Target: an addiction module toxin of the HicA family, from Euryarchaeota.

Target sequence: MSRRTYSGKEIVKALDKWDYKRIDQTGSHAKLRYIHPDTGEKRTVIVPMHDEIATGTLRDIADQCGANDFQKFLDAIEDLL

Starting nanobody (VHH), numbered sequentially rather than by an antibody scheme: EVQLVESGGGLVQPGGSLRLSCAASGFILKDYITYWVRQAPGKGLEWVSEIIPIGIFSKYPQSVRGRFTISRDNAKNTLYLQMNSLRPEDTAVYYCAKGANEDSSTSTGLNDLVRGQGTLVTVSS

Predicted starting complex, target first:
Amino acid sequence: MSRRTYSGKEIVKALDKWDYKRIDQTGSHAKLRYIHPDTGEKRTVIVPMHDEIATGTLRDIADQCGANDFQKFLDAIEDLL
Amino acid sequence: EVQLVESGGGLVQPGGSLRLSCAASGFILKDYITYWVRQAPGKGLEWVSEIIPIGIFSKYPQSVRGRFTISRDNAKNTLYLQMNSLRPEDTAVYYCAKGANEDSSTSTGLNDLVRGQGTLVTVSS
Repeated sequence: MSRRTYSGKEIVKALDKWDYKRIDQTGSHAKLRYIHPDTGEKRTVIVPMHDEIATGTLRDIADQCGANDFQKFLDAIEDLL
Repeated sequence: EVQLVESGGGLVQPGGSLRLSCAASGFILKDYITYWVRQAPGKGLEWVSEIIPIGIFSKYPQSVRGRFTISRDNAKNTLYLQMNSLRPEDTAVYYCAKGANEDSSTSTGLNDLVRGQGTLVTVSS
């Protein structure tokens, strides 16, 4: 079975539910930022708005989101779609 | 229409325990970052816990770490806060909360979260 791929739009849809806010859109890249509502701690994620994001890039995005397990990150995205 | 309904508050002595519940409707709780926040009398909102969708990671401020535990039951679409070793300074109205995910999103801070009506916890001798 072919590996499931994800688009930038699908990733951004999930991050919206995780309280990331789009703070910039430059060409083919969306910049999203989560700011903790009490402590002000920030996480910034850069999402290429391609139809198919490379696996290495998906791993980078998962790391930027603080995920400890890449497959659980993908499962969480898939459950939202 | 998102709805959050907190319950389980009450009067408890210092050192005691309570378990708060939050019944969620209008959204699938496991898909969203969700929070417990509290408001002590005469004070602003304070973050107490959060649970992050990408796994079972939970975060707590130092003031409650080791005493409070957030959890959820996905089948019941319900969020929980287990509070142990309660102290008088834990007296507050407790709310469960989520971000406002479909509005124009220039807001930050605890006051901008979607929350229920709250449940009162009083810790007193």

All structures were computer models, and all effects on binding were predicted from them, not measured.

## Design 1: L113W

Annotation for L113W: predicted to be affinity-reducing. Leu113, in the binder's CDR3, had only grazed target Pro37. With the bulkier tryptophan the binder could not be placed reliably, so no contacts explained the loss. The starting sequence remained the working design.

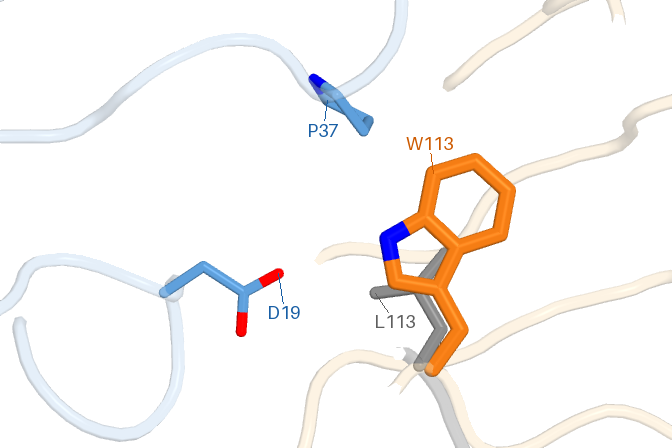
L113W beside target Asp19 and Pro37, with the old side chain gray, the new one orange and target residues blue. Throughout, dashed lines are the polar contacts of just the one model drawn; a bond that most other predictions lack is treated as absent in the text.

## Design 2: D31I, P53Y, N101P, S107T

D31I, P53Y, N101P and S107T together were likely detrimental to binding, relative to the working design. Binder Asp31 (CDR1) had made a backbone hydrogen bond with target Trp18 and rested on Leu80, while binder Pro53 (CDR2) lay against the same tryptophan. The two CDR3 positions had made little or no contact. The new complex was too uncertain to single out a cause, and all four replacements were dropped.

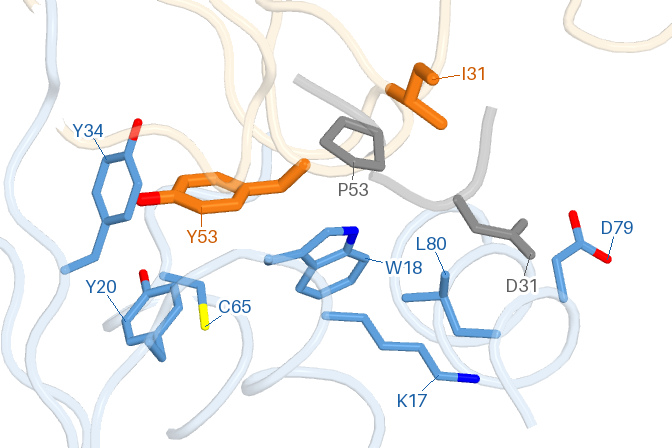
P53Y and D31I near target Trp18, Tyr34, Asp79 and Leu80.

## Design 3: S105P, G109E, L110F, L113F

S105P, G109E, L110F and L113F, all in CDR3: a probable wash for predicted binding. Binder Pro105 gained a backbone hydrogen bond to target Lys21, and binder Glu109 found no lasting partner. The new Phe110 covered target Pro37 and Asp38 as leucine had, and the new Phe113 settled against that proline. The extra contacts brought no net benefit, and the set was not kept.

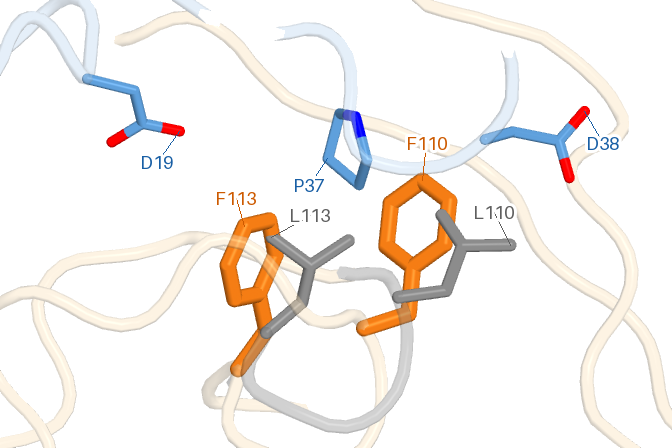
L110F and L113F with target Asp19, Pro37 and Asp38.

## Design 4: D31Y, I54L, F57Y, G99R

Annotation for D31Y, I54L, F57Y and G99R: predicted to be affinity-enhancing. In CDR1, Tyr31 kept the backbone hydrogen bond to target Trp18 and the contact with Leu80, and added packing and a hydrogen bond at Asp79, the latter to its backbone. In CDR2, position 54 traded target Trp18, Cys65 and Ala67 for Ala76, and position 57 traded packing on target Asn68 for a hydrogen bond to Arg43.

In CDR3, Arg99 formed a salt bridge with target Asp19, an acidic loop residue that glycine had hardly reached. The new polar contacts plausibly helped, though this design could not apportion the gain. All four replacements entered the working design.

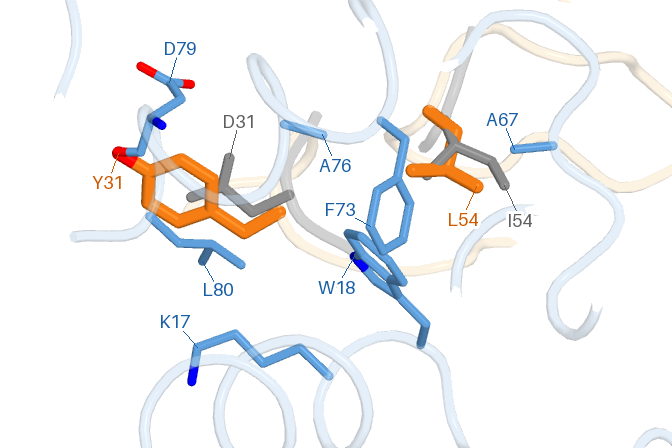
D31Y and I54L among target Trp18, Ala67, Ala76, Asp79 and Leu80.

## Design 5: Y32H

Y32H was likely to be strongly detrimental to binding, relative to the working design. Tyr32 in CDR1 had lain against target Lys17, and the histidine variant gave no dependable bound arrangement. The larger tyrosine ring may better cover the lysine's aliphatic stem. Tyr32 stayed.

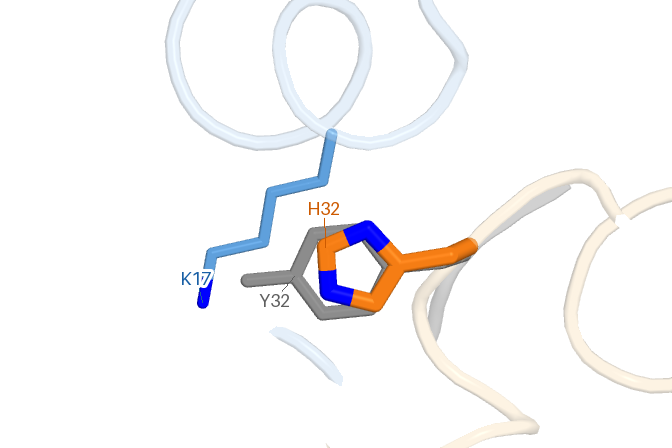
Y32H next to target Lys17.

## Design 6: R99E

R99E on the target: a large predicted impairment. Binder Arg99 had both packed against target Asp19 and paired with its charge. The variant's placement was uncertain, but glutamate would presumably turn that attraction into repulsion between two carboxylates. Arg99 was retained.

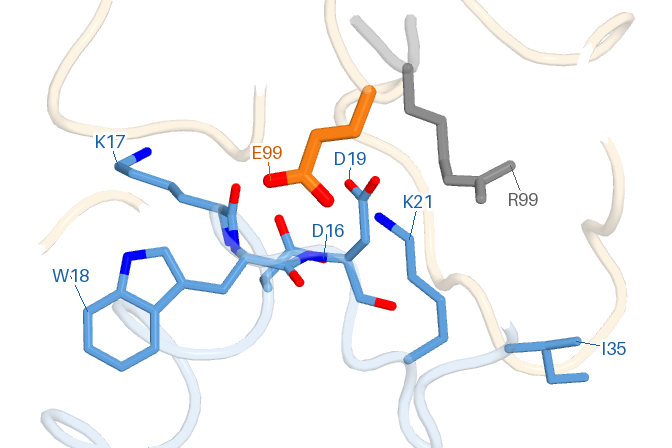
R99E, laid onto the earlier design's pose, near target Asp16, Lys17, Asp19 and Lys21.

## Design 7: Y57T

Annotation for Y57T: computed as affinity-reducing. Tyr57 in CDR2 had hydrogen-bonded to target Arg43, whereas threonine only brushed target Gly66. Both side chains carry a hydroxyl, but threonine was probably too short to reach the arginine. The working design was unchanged.

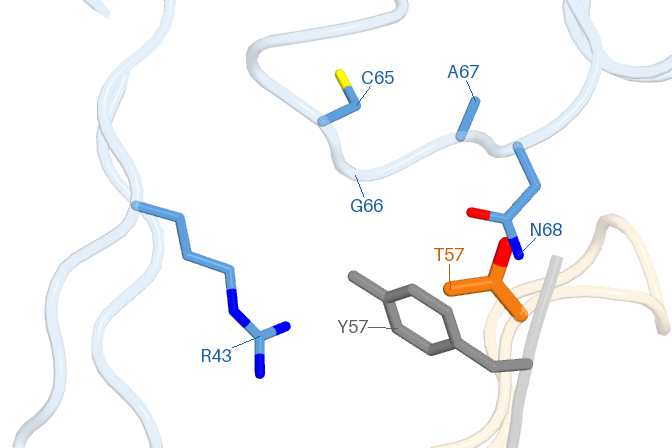
Y57T with target Arg43, Gly66 and Asn68.

## Design 8: K30D

K30D was expected to be detrimental to binding, compared with the working design. Lys30 in CDR1 had formed a salt bridge with Asp79 on the target's C-terminal helix. Aspartate, shorter and of the same charge as that partner, held no stable contact. The lost ion pair likely explained the result, and Lys30 stayed.

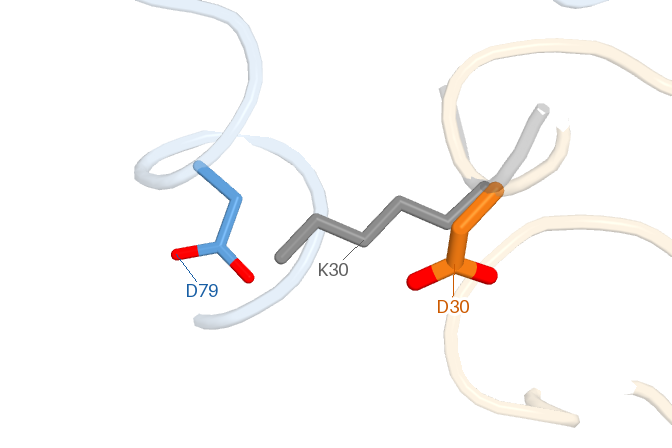
K30D and target Asp79.

## Design 9: L54Y

L54Y on the target: a large predicted improvement. Leu54 in CDR2 had packed only on target Ala76. Tyrosine spread across Asp75, Ala76 and Asp79 of that helix and hydrogen-bonded to Asp79. A flat ring with a polar tip seemed well suited to a small alanine flanked by acids.

Elsewhere, binder Ile56 gained contact with target Lys72, and binder Tyr57 lost its hydrogen bond to target Arg43. L54Y was carried forward.

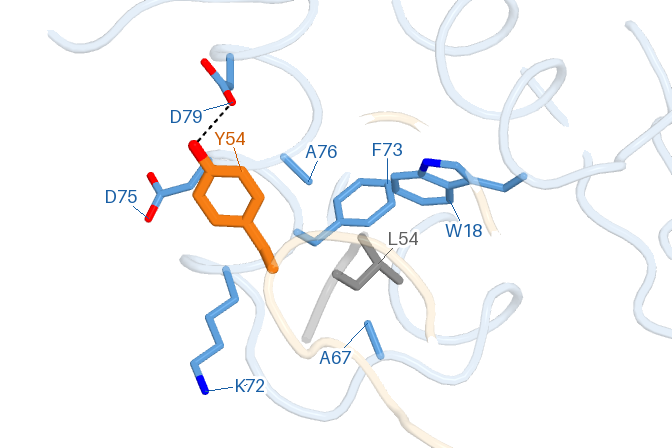
L54Y alongside target Lys72, Asp75, Ala76 and Asp79.

## Design 10: P53G, Y54L, T108P, G109N

Annotation for P53G, Y54L, T108P and G109N: predicted to be strongly affinity-reducing. In CDR2, Gly53 gave up most of proline's contact with target Trp18, and Leu54 fell back to target Ala76 alone. In CDR3, Pro108 gained packing on target Ile35 and Pro37, while position 109 stayed marginal.

Given design 9, removing Tyr54 probably contributed, and glycine may also have loosened the loop. None of the four was kept.

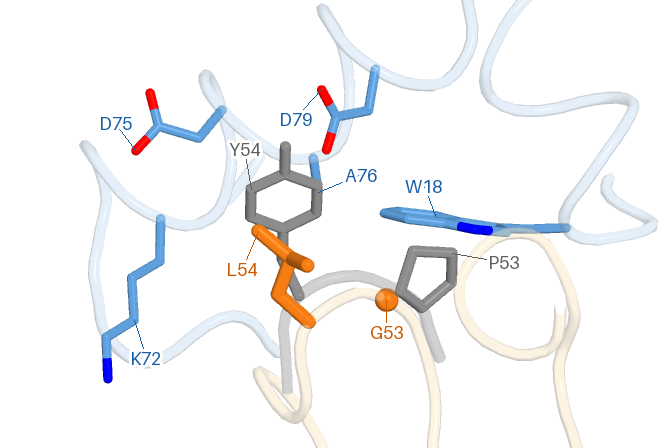
Y54L and P53G with target Trp18, Asp75, Ala76 and Asp79.

## Design 11: Y32H

Y32H, now made in the working design carrying Tyr54, was again likely detrimental to binding, though less severely. This time histidine was modelled against target Lys17, just as tyrosine had been, so the contacts did not explain the loss. Tyr32 was retained.

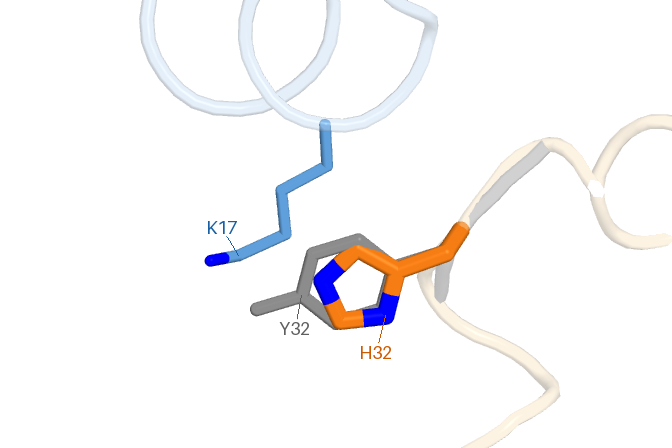
Y32H beside target Lys17.

## Design 12: I56V

I56V on the target: a probable large impairment of modelled binding. Ile56 in CDR2 had nestled among target Trp18, Ala67, Lys72 and Phe73. Valine, one carbon smaller, kept only Lys72, which suggested that it underfilled this largely nonpolar site.

Other contacts shifted too. Binder Tyr54 left target Asp75 and picked up Trp18 and Cys65, and binder Ile33 lost its backbone hydrogen bond with target Lys17 and its packing on Asp19. Ile56 stayed.

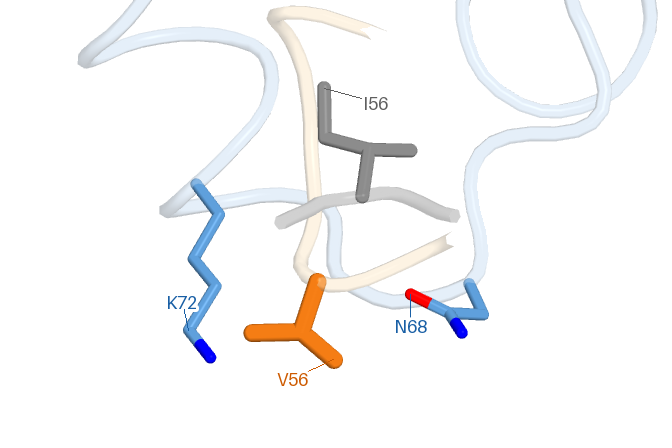
I56V, with the old binder laid onto the new pose, near target Asn68 and Lys72.

## Design 13: I52M

Annotation for I52M: predicted to be affinity-enhancing. This CDR2 position lay against target Trp18 both before and after, so no new partner accounted for the gain. Unbranched, flexible methionine may have fitted the indole ring more closely. I52M joined the working design.

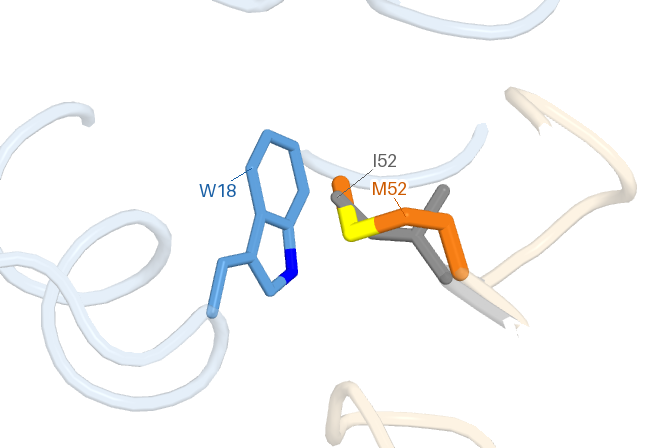
I52M beside target Trp18.

## Design 14: G109N

G109N was likely neutral for binding, relative to the working design. Like glycine, asparagine only skimmed target Pro37. Elsewhere in CDR3, Thr106, Ser107 and Arg99 gained contacts with target Ile23, Ile35 and Lys21, respectively, while Arg99 lost its salt bridge to target Asp19. These changes may have cancelled out, and Gly109 was kept.

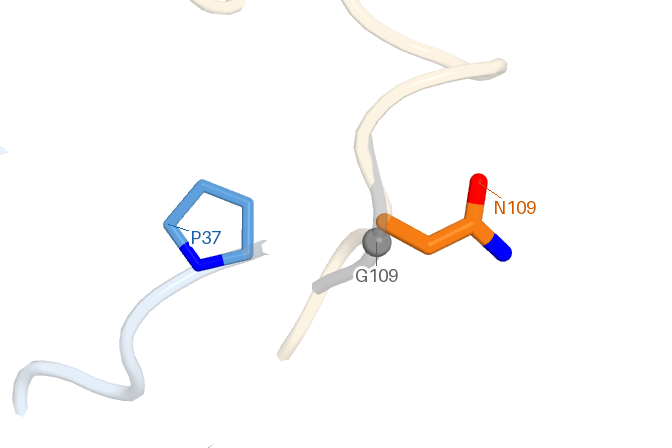
G109N near target Pro37.

## Design 15: I56Y

I56Y on the target: a large predicted impairment. Tyrosine kept isoleucine's contacts with target Trp18, Ala67, Lys72 and Phe73 and added a main-chain hydrogen bond with Asn68. However, binder Ile33 and Tyr35 lost their hydrogen bonds to target Lys17 and Asp19, respectively. The larger ring may have been accommodated at the cost of unseating CDR1. The replacement was discarded.

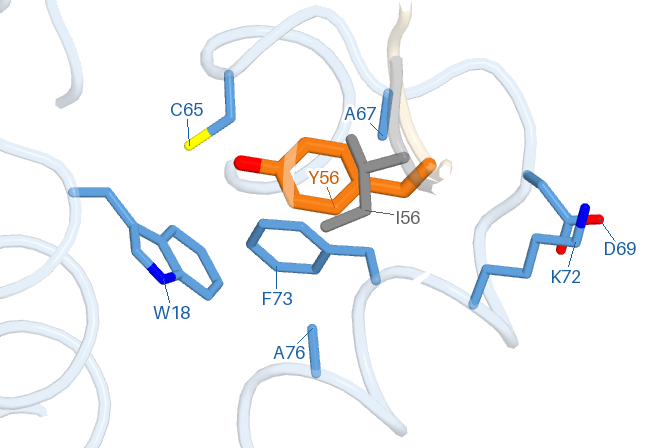
I56Y among target Trp18, Ala67, Lys72 and Phe73.

## Design 16: Y31W, Y32H, I33L, P53S

Annotation for Y31W, Y32H, I33L and P53S: computed as strongly affinity-reducing. In CDR1, Trp31 swapped packing on target Asp79 for a hydrogen bond, and His32 scarcely met target Lys17. Binder Leu33 kept isoleucine's packing but lost the backbone hydrogen bond with that lysine. In CDR2, Ser53 still touched target Trp18, while Ile56 lost target Lys72.

Y32H had been unfavorable alone and probably contributed, but the other effects could not be separated. The set was dropped.

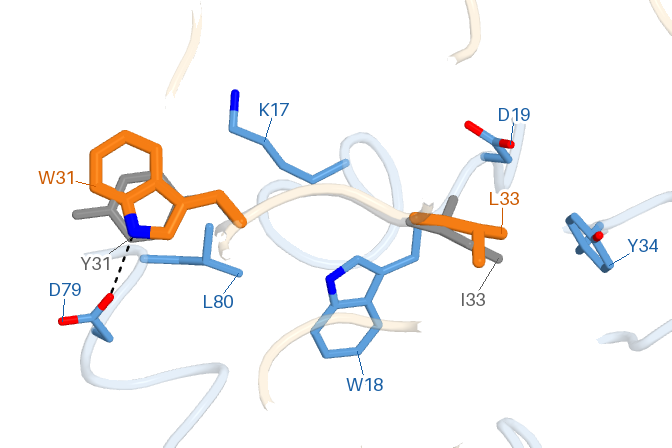
Y31W and I33L with target Lys17, Trp18, Asp19, Tyr34, Asp79 and Leu80.

## Best design and target preferences

Design 13 was the best overall, with a confidently modelled interface and far better predicted binding than the start. It carried D31Y, I52M, I54Y, F57Y and G99R.

Final sequence: EVQLVESGGGLVQPGGSLRLSCAASGFILKYYITYWVRQAPGKGLEWVSEIMPYGIYSKYPQSVRGRFTISRDNAKNTLYLQMNSLRPEDTAVYYCAKRANEDSSTSTGLNDLVRGQGTLVTVSS

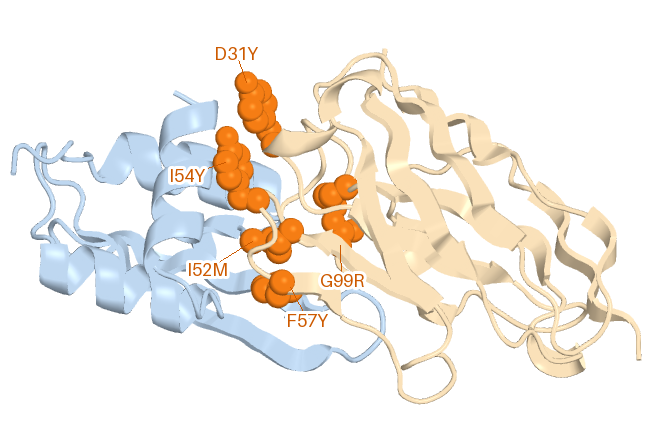
The whole final complex, with the target pale blue, the binder pale orange and side chains that differ from the start as orange spheres.

The predictions favored a nonpolar cluster of binder Ile33, Met52, Pro53 and Ile56 around target Trp18. They also favored tyrosine at binder position 54, along the acidic helix, and at 32, against target Lys17. Binder Tyr31 covered target Asp79 and Leu80, though its effect was never isolated, and tyrosine was preferred to threonine at 57 while it still reached target Arg43.

Positive side chains at binder positions 30 and 99 suited target Asp79 and Asp19. Binder Tyr35, Trp47, Glu50 and Leu110 held the target loop from His36 to Thr39, but the first three were never varied.

The predictions disfavored acids at 30 or 99, histidine at 32, tryptophan at 113, and either valine or tyrosine at 56. Extra contacts from binder positions 105 to 113 brought no evident gain, and each design modelled as losing the backbone hydrogen bond between binder position 33 and target Lys17 was predicted to bind far worse.